# Refining a Minibinder Against the Nocardia Universal Stress Protein

The target is a universal stress protein from Nocardia, possibly one domain of it: MHGEPDVERGADGPVVVGVDGTANSLPAVRMAFEEASRRKVPLIAVHAWSDSSGFDLEVLGWDAIRERADLQLSEWLADCGDEFPDVTVERRVSGDTPVRALLEYADAAQLLVVGTHGRGGLGRLALGSVSTALLHAAACPVLVVGSRETPR

The starting binder, a 92-residue minibinder and the first reference: MKRKFRFRRRFRDKVIEVIPLFENEEPEPIEDTDENGNKFIYIYLPGEPEEVLEELKDFMEELYRKGFLSDEDYEEFLEKYEEFKKEVKKLQ

The predicted pose of the binder on its target:
């Protein structure tokens, strides 16, 4: 029957995954697709964009930046989307910090999936931020997936 | 290798489980909660052995500094870590 309201989120809702736009986030994305497929629930893919120059926001405005970020997110998900055609994917782009953007969806999620790819040369600091957020704020189980470095 | 390294500790209403995965290992299926209802936080660290060892040490040290591990838990980790590191080096 087509036209049913939103697919029931099983007992606990969708799987949520954070996508940071690097190839190193692919292991987390793939595991999130696998879990959403196994659990028969939608996948919400969340990307927190940043404008390193500040120029684009002042000139282009929010709508253009959001559209660009959404297109990028769509491209990053394409291979997994093809591999798991049974998974309904909802894309979300946010101007908030990565942690805040993910926590917005965590209350309704049955599983939160994130990568651990470090930035700034001190993985310890990056892991500290992720570990603190994961240990304190998530209302659902969390899967943290380290990245396998890819060539480039 | 017969035994995989795992480090599991309860912290409040959660169970933190840190699992290194070398290149050819598959992750085990995740569970949402343990038998007491504590929610799991699984931390999988895949990659090459040298990178995984460094990341594991850095992550666990950060947990200790932030107060998620007692002195005794961190000491136990260090002992297991050194043994695991020796096992990994034998495979080189």
């Amino acid at each position: 029957m087509h036209g049913e309201p939103d697919v029931e989120r099983g007992a606990d809702g969708p799987v949520v995954v954070g996508v940071d736009g690097t190839a190193n986030s692919l292991p987390a994305v793939r595991m999130a697709f696998e879990e959403a497929s196994r659990r028969k629930v939608p996948l919400i893919a969340v990307h927190a964009w940043s404008d390193s120059s500040g120029f684009d926001l002042e000139v282009l405005g929010w709508d253009a930046i959001r559209e660009r970020a959404d297109l990028q997110l769509s491209e990053w998900l394409a291979d997994c989307g093809d591999e798991f055609p049974d998974v309904t994917v909802e894309r979300r782009v946010s101007g908030d910090t990565p942690v805040r953007a993910l926590l917005e969806y965590a209350d309704a999620a049955q599983l939160l999936v994130v990568g651990t790819h470090g930035r700034g040369g001190l993985g310890r600091l990056a892991l500290g931020s992720v570990s603190t957020a994961l240990l304190h704020a998530a209302a659902c189980p969390v899967l943290v997936v380290g990245s396998r470095e890819t060539p480039r | 290798m017969k035994r995989k390294f795992r480090f599991r500790r309860r912290f409040r209403d959660k169970v933190i489980e840190v699992i290194p995965l070398f290149e050819n290992e598959e992750p085990e299926p995740i569970e949402d909660t343990d038998e007491n209802g504590n929610k799991f936080i699984y931390i999988y660290l895949p990659g090459e052995p040298e990178e995984v060892l460094e990341e594991l040490k850095d992550f666990m040290e950060e947990l200790y500094r932030k107060g998620f591990l007692s002195d005794e838990d961190y000491e136990e980790f260090l002992e297991k870590y050194e043994e695991f590191k020796k096992e990994v080096k034998k495979l080189q």

Every structure and every outcome described here is computed, not measured, so each statement about binding is a prediction.

## Step 1: isoleucine in place of Lys14, leucine in place of Lys66

Lys14 sits on the binder's second strand, against the target's Leu135. Lys66, on the first helix, hydrogen-bonds to the target's Thr132. Both mutations replace a charged side chain with a greasy one.

Grafting this pair onto the reference is predicted to loosen its grip on the target, so the reference stays as it is. The model gives no trustworthy placement for either new residue. One likely factor is that leucine cannot hydrogen-bond to Thr132, but the two mutations are not separated.

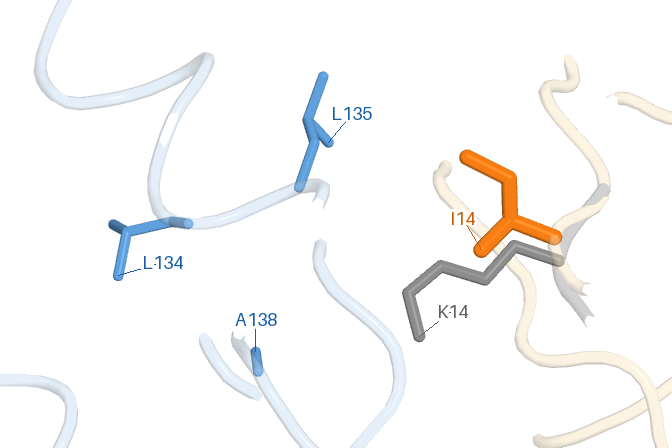
Isoleucine (orange) in place of the binder's Lys14 (gray), with the target's Leu134, Leu135 and Ala138 in blue. The close-ups each come from a single predicted structure, whose polar contacts are dashed; the text counts only contacts that most of the models share.

## Step 2: proline in place of Lys14, asparagine in place of Arg65

Lys14 returns, again beside the target's Leu135. Arg65, on the first helix, lies near the target's Arg124, a pairing of like charges that asparagine would remove.

Annotation for proline 14 with asparagine 65: probably a much worse binder, by prediction. The reference is kept. Neither new residue has a reliable modelled position. Proline generally fits poorly inside a strand, which may outweigh any relief at position 65.

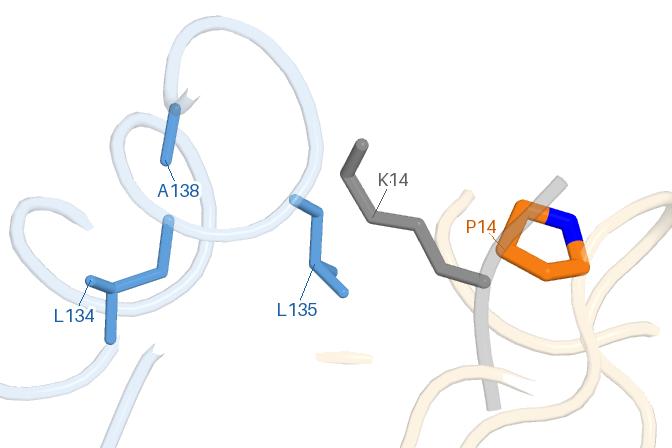
Proline in place of the binder's Lys14, laid onto the earlier design's pose, near the target's Leu134, Leu135 and Ala138.

## Step 3: arginine in place of Glu62

Glu62 is on the binder's first helix, where its side chain lies against the target's Arg124. The mutation reverses its charge.

Standing of arginine 62 against the reference: it is predicted to underperform by a wide margin, and Glu62 stays. The new side chain cannot be placed with confidence, but the probable problem is simple: a positive charge now sits in a region where the target is already positive.

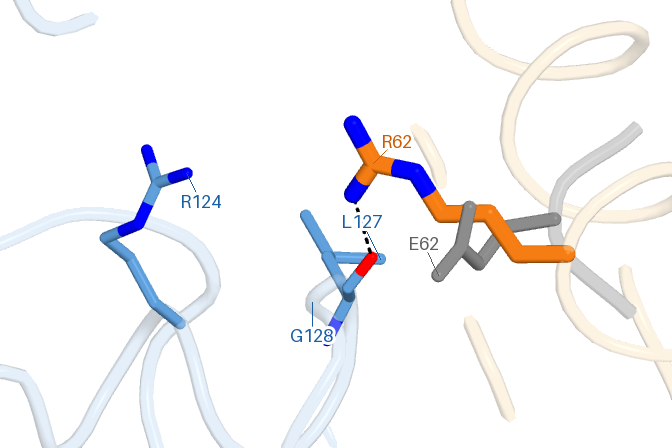
Arginine in place of the binder's Glu62, near the target's Arg124, Leu127 and Gly128.

## Step 4: asparagine in place of Phe68

Phe68 lies in a loop after the first helix and covers the target's Leu135 and His136. Asparagine is smaller, polar and not aromatic.

Grafting asparagine 68 onto the reference is predicted to weaken its hold on the target, so Phe68 remains. The model does not settle on a position for the asparagine. A small polar side chain probably makes a poor substitute for a broad aromatic ring beside Leu135.

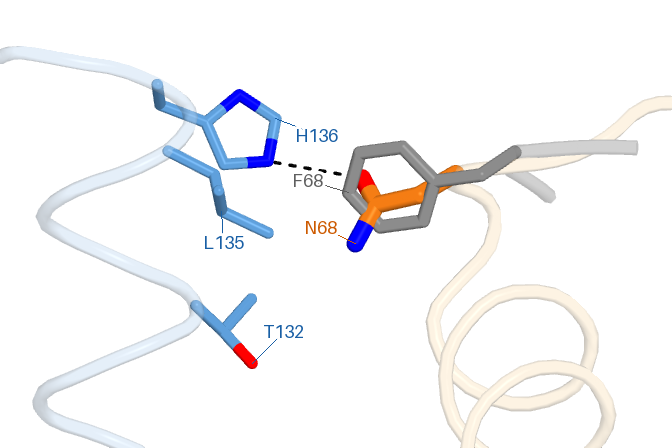
Asparagine in place of the binder's Phe68, near the target's Thr132, Leu135 and His136.

## Step 5: glycine in place of Asp13, proline in place of Ile30

Both residues are in binder loops. Asp13 has no lasting contact with the target, while Ile30 rests against the target's Leu111.

Annotation for glycine 13 with proline 30: probably a worse binder, by prediction. Neither mutation is carried forward. Both new residues lack a dependable modelled position, so the contacts do not explain the result, and nothing here shows which mutation is responsible.

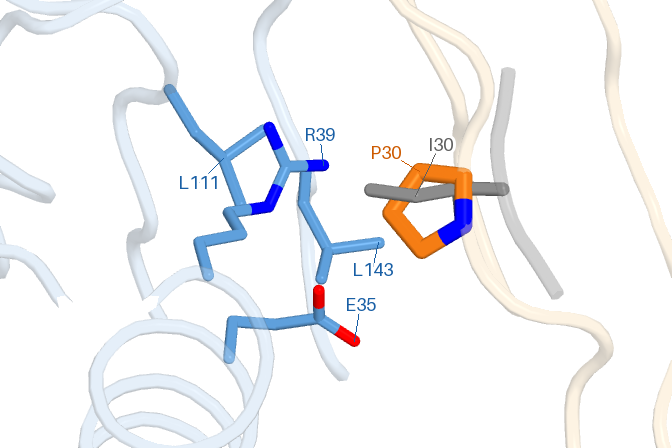
Proline in place of the binder's Ile30, near the target's Glu35, Arg39, Leu111 and Leu143.

## Step 6: asparagine in place of Asp32

Asp32, in a binder loop, forms a salt bridge with the target's Arg39 and also touches the target's Pro141. Asparagine is nearly the same size but carries no charge.

Standing of asparagine 32 against the reference: it is predicted to come out about level, so Asp32 is retained. The new residue still touches Pro141, the salt bridge is gone, and the binder's Glu51 now leans on the target's Arg148. The bridge to Arg39 may contribute little here, or the new contact may compensate for it.

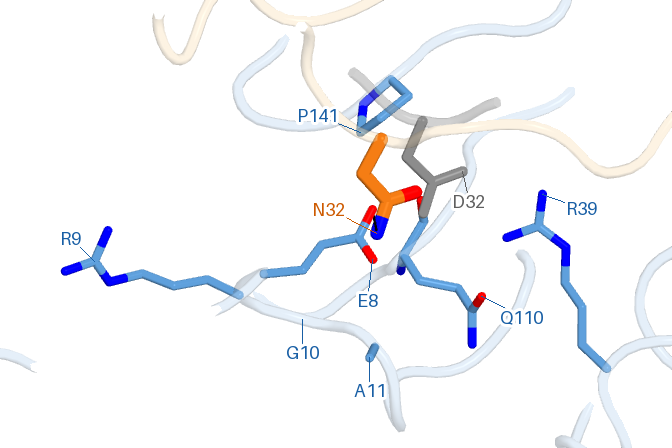
Asparagine in place of the binder's Asp32, near the target's Arg39 and Pro141, with Glu8, Arg9, Gly10, Ala11 and Gln110 also drawn.

## Step 7: methionine in place of Phe40, aspartate in place of Glu55

Phe40, on the third strand, pairs backbone to backbone with the target's Val142. Glu55, on the first helix, only grazes the target's Thr116.

Grafting this pair onto the reference is predicted to improve its grip on the target, and both mutations join the new reference. Met40 keeps the backbone pairing. Asp55 forms salt bridges with the target's Arg119 and Arg148 and touches Leu125. Opposite charges meeting is a plausible source of the gain, though methionine's share remains unknown.

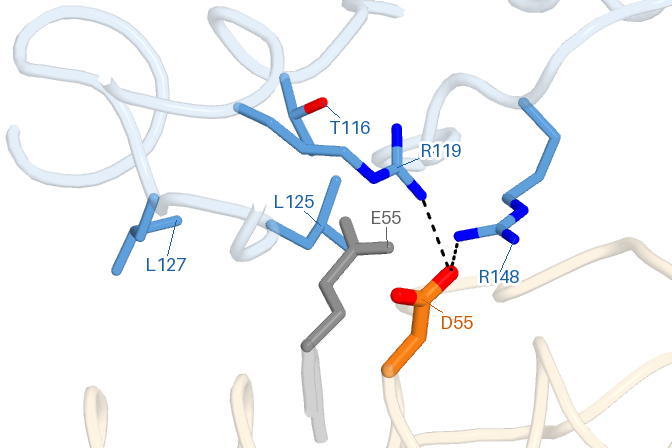
Aspartate in place of the binder's Glu55, near the target's Thr116, Arg119, Leu125, Leu127 and Arg148.

## Step 8: lysine in place of Phe59, asparagine in place of Phe68

Phe59, on the first helix, covers the target's Leu127. Phe68 now touches the target's Thr132 as well as Leu135 and His136. Both aromatic rings are replaced by polar side chains.

Annotation for lysine 59 with asparagine 68: probably a far worse binder, by prediction. The reference keeps both phenylalanines. The model is unsure where either replacement goes. Loss of nonpolar cover over the target's leucines is the likely reason, and asparagine 68 alone already looked unfavorable in step 4.

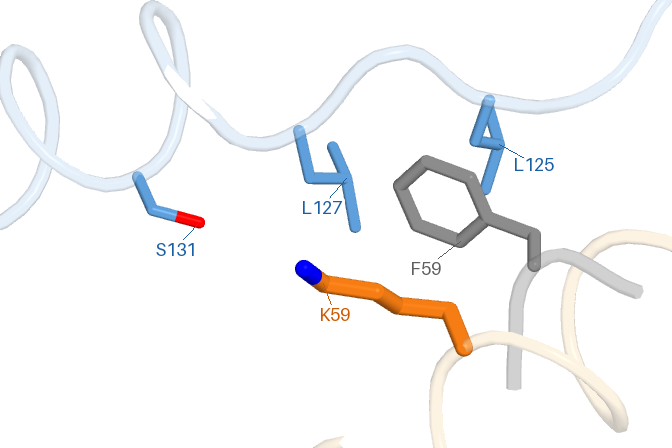
Lysine in place of the binder's Phe59, near the target's Leu125, Leu127 and Ser131.

## Step 9: methionine in place of Arg12

Arg12, in a binder loop, hydrogen-bonds to the target's His136. Methionine is uncharged and much less polar.

Standing of methionine 12 against the reference: it is predicted to underperform, so Arg12 stays. Met12 finds no lasting partner. Nearby, Lys14 and Ile16 both lose the target's Leu135, and Ile30 leaves Leu111, although its backbone gains a hydrogen bond to the target's Arg39 and Lys39 of the binder reaches Pro141. Losing the polar link to His136 probably matters.

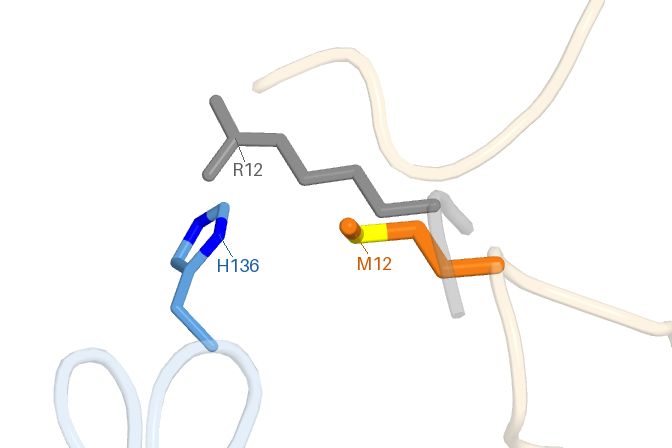
Methionine in place of the binder's Arg12, near the target's His136.

## Step 10: phenylalanine in place of Tyr42, tyrosine in place of Leu63

Tyr42, in the middle of the third strand, pairs through its backbone with the target's Val142 and Val144. Leu63, on the first helix, skims the target's Leu127 and Leu135.

Grafting this pair onto the reference is predicted to reduce its grip on the target, and neither mutation is kept. Phe42 loses the modelled backbone pairing and only skims Val142, Leu143 and Val144. Tyr63 gains a hydrogen bond to His136, but Arg12 loses its own, and Lys14 and Ile16 drop away from Leu135. The bulkier tyrosine may disturb its neighbors; the two effects cannot be separated.

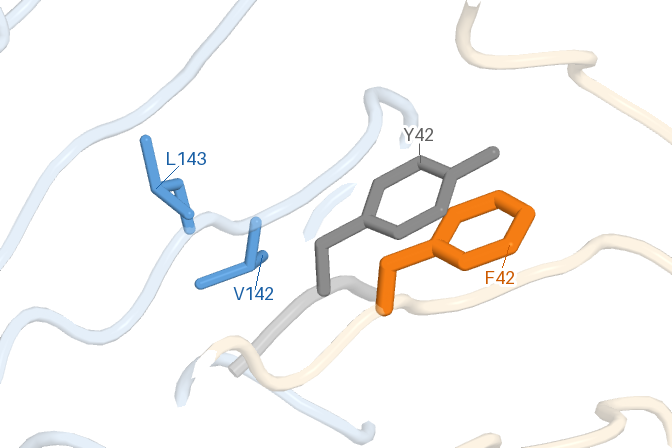
Phenylalanine in place of the binder's Tyr42, near the target's Val142 and Leu143.

## Step 11: methionine in place of Phe59, serine in place of Glu62

Both positions are on the first helix. Phe59 covers the target's Leu127. Glu62 touches the target's Ala126 and Leu127, and its side chain hydrogen-bonds to the backbone of Leu127.

Annotation for methionine 59 with serine 62: probably a better binder, by prediction. Both mutations enter the reference. Met59 touches Leu125 as well as Leu127, while Ser62 keeps Ala126 and the hydrogen bond to Leu127's backbone. Asp58 gains Leu125, and Lys66 gains Leu127 but exchanges its hydrogen bond to Thr132 for simple contact. Arg12's bond to His136 and Ile16's contact with Leu135 disappear. Methionine probably works because it is still nonpolar; serine's share is not isolated.

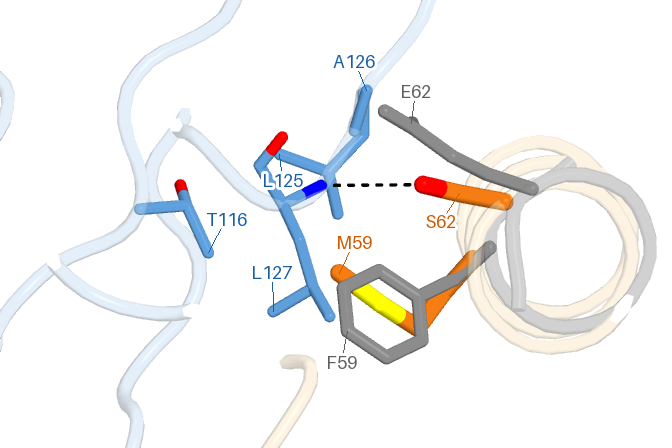
Methionine in place of Phe59 and serine in place of Glu62 on the binder, near the target's Thr116, Leu125, Ala126 and Leu127.

## Step 12: proline in place of Ile30

This mutation appeared in step 5 alongside glycine 13; now it is tried alone, on a later reference. In this reference, loop residue Ile30 touches the target's Glu35 and Leu143.

Standing of proline 30 against the reference: it is predicted to outperform it, and proline becomes part of the new reference. Pro30 touches the same two target residues. Tyr42 gains Leu143, while Leu63 leaves Leu127. These small shifts do not clearly explain the gain, though proline's stiffness may suit this loop. Step 5's result may reflect glycine 13 or the earlier background.

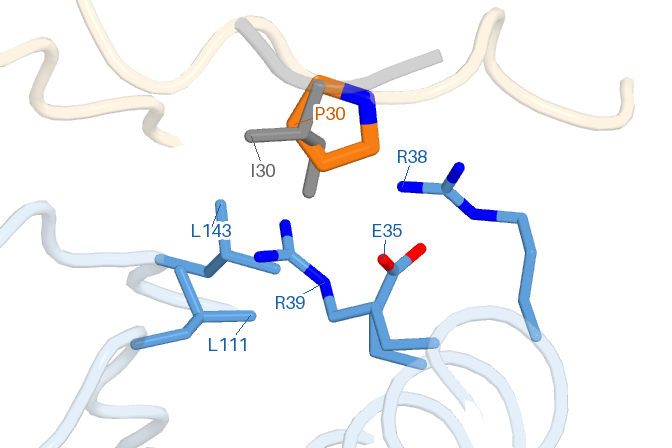
Proline in place of the binder's Ile30, near the target's Glu35, Arg38, Arg39, Leu111 and Leu143.

## Step 13: lysine in place of Arg12, leucine in place of Phe68

Arg12 again hydrogen-bonds to the target's His136. Phe68 now spans the target's Leu127, Thr132, Leu135 and His136.

Grafting this pair onto the reference is predicted to loosen its grip on the target greatly, so both original residues stay. Lys12 holds no lasting contact, and Leu68 merely brushes His136. Elsewhere, Pro30 loses Glu35 and Asp32 loses its salt bridge with Arg39. Leucine is nonpolar but smaller than phenylalanine and lacks its ring, which may be why so much contact vanishes.

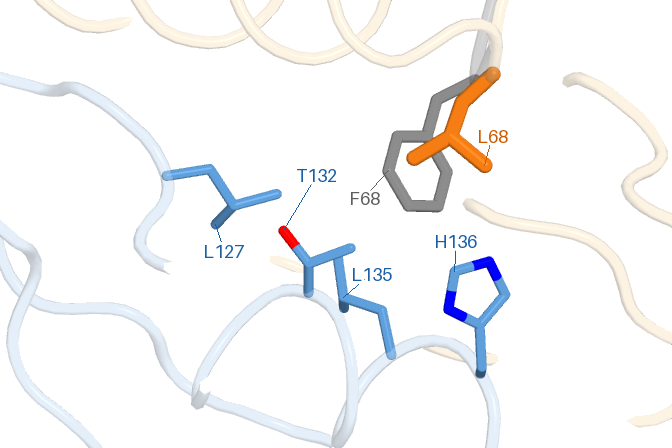
Leucine in place of the binder's Phe68, near the target's Leu127, Thr132, Leu135 and His136.

## Step 14: phenylalanine in place of Pro46, asparagine in place of Lys66

Pro46, at the end of the third strand, touches the target's Gly146. Lys66, on the helix, lies along the target's Leu127 and Thr132.

Annotation for phenylalanine 46 with asparagine 66: probably a worse binder, by prediction. The reference is unchanged. Phe46 gains Met31 and Val145 and pairs by backbone with Gly146. Asn66, however, only skims Leu127 and Thr132, and Glu51 loses its salt bridge with Arg148, while Leu63 regains Leu127. Asparagine's shorter side chain is one plausible weakness.

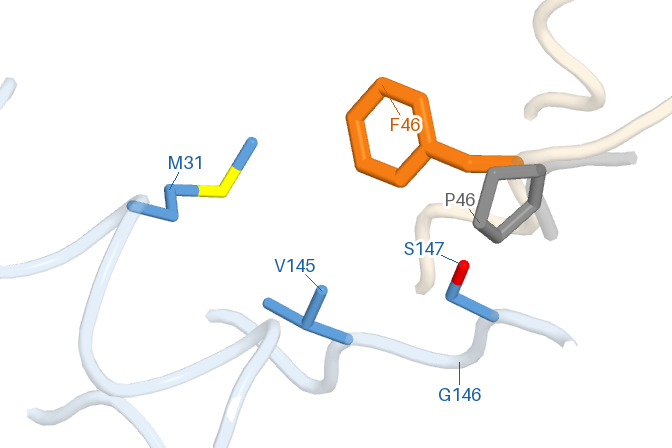
Phenylalanine in place of the binder's Pro46, near the target's Met31, Val145, Gly146 and Ser147.

## Step 15: asparagine in place of Glu51, tyrosine in place of Ser62

Glu51, on the first helix, forms a salt bridge with the target's Arg148. Ser62 touches the target's Ala126 and hydrogen-bonds to the backbone of Leu127.

Standing of this pair against the reference: it is predicted to fall far short, and neither mutation is adopted. Asn51 just grazes Thr150. Tyr62 keeps serine's contacts and adds Leu127 and a hydrogen bond to Thr132, yet Lys66 loses both Leu127 and Thr132, and Phe68 loses Leu127. Neutral asparagine cannot replace the salt bridge, which probably accounts for part of the loss.

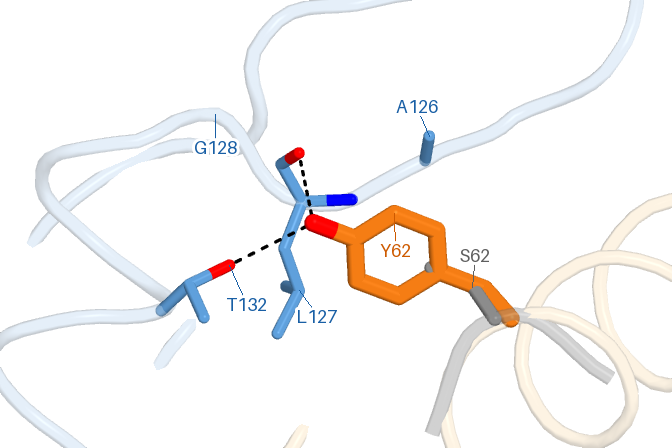
Tyrosine in place of the binder's Ser62, near the target's Ala126, Leu127, Gly128 and Thr132.

## Step 16: arginine in place of Lys39, asparagine in place of Lys66

Lys39 of the binder, on the third strand, rests on the target's Ala139 and Cys140. Lys66 again lies along the target's Leu127 and Thr132.

Grafting this pair onto the reference is predicted to weaken its grip severely, so both lysines stay. The binder's new Arg39 keeps both contacts and adds a side-chain hydrogen bond to Ala139's backbone. Asn66 once more only skims its partners, though Leu63 regains Leu127. The shorter asparagine may contribute, but the contacts do not explain so large a drop.

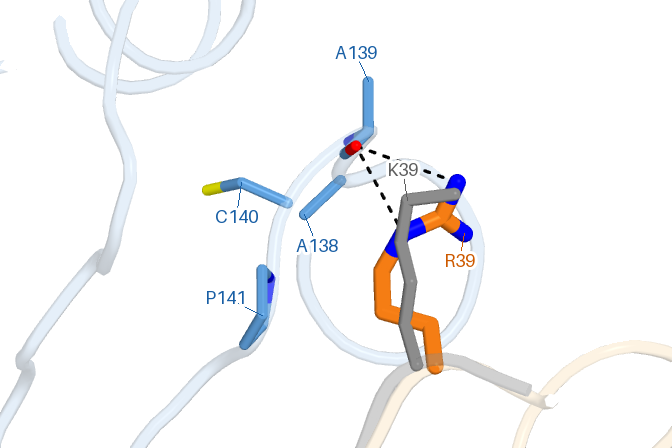
Arginine in place of the binder's Lys39, near the target's Ala138, Ala139, Cys140 and Pro141.

## Step 17: tyrosine in place of Phe11, phenylalanine in place of Pro46

Phe11, on the first strand, lies against the target's His136. Pro46 touches Gly146, as before.

Annotation for tyrosine 11 with phenylalanine 46: probably a far worse binder, by prediction. The reference stands. Tyr11 keeps His136 and adds a hydrogen bond to it, while Phe46 again reaches Met31 and Val145 and pairs with Gly146. On paper the contacts look richer, so they do not explain the result.

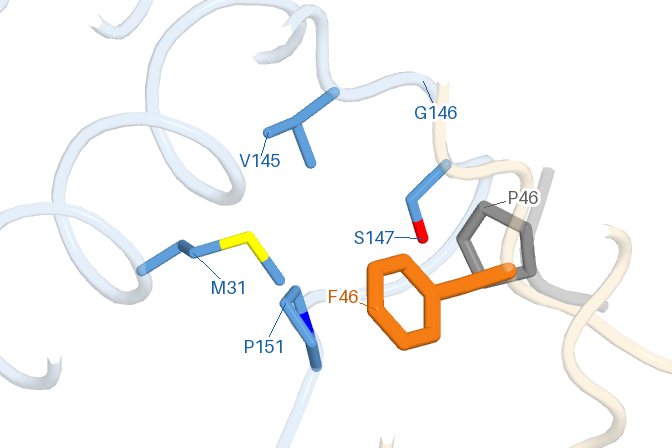
Phenylalanine in place of the binder's Pro46, near the target's Met31, Val145, Gly146, Ser147 and Pro151.

## The final design

The best design overall is the reference from step 12. It carries Met40, Asp55, Met59, Ser62 and Pro30, and is predicted to bind far better than the starting binder: MKRKFRFRRRFRDKVIEVIPLFENEEPEPPEDTDENGNKMIYIYLPGEPEEVLEDLKDMMESLYRKGFLSDEDYEEFLEKYEEFKKEVKKLQ

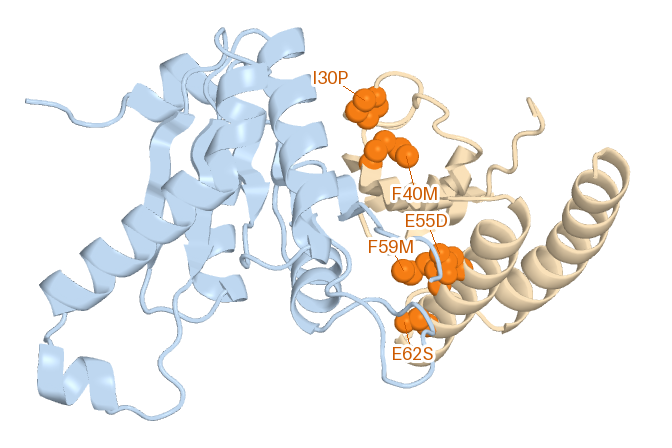
The whole final complex, with the target in pale blue, the binder in pale orange, and the side chains that differ from the start as orange spheres.

## What this target wants from a binder

The predictions favor a third strand that pairs by backbone with the target's Val142, Val144 and Gly146. Methionine at 40 is compatible with that pairing. Tyr42 and Pro46 are best left alone, although their replacements were tried only in pairs.

On the first helix, the predictions favor acidic residues facing the target's Arg119, Arg124 and Arg148: Glu51, Asp55, Asp58 and Glu61, the last two untested. Position 59 favors a nonpolar side chain over Leu125 and Leu127, with lysine a likely poor choice. Position 62 accepts small, polar serine, while arginine looks clearly harmful and tyrosine doubtful. Lys66 appears worth keeping, since every pair that replaced it did worse.

At 68, the large aromatic ring is the safest choice: asparagine alone was unfavorable, and leucine came in a losing pair. Arg12 also seems useful, though step 11 improved without its bond to His136. Lys14 is best kept, and proline suits position 30 in the later background. Asp32 can lose its charge at little predicted cost.

Above all, avoid adding positive charge near the target's arginines or trading broad nonpolar cover for small polar groups. And treat added contacts with caution: steps 15 to 17 gained some and were still predicted to be far worse.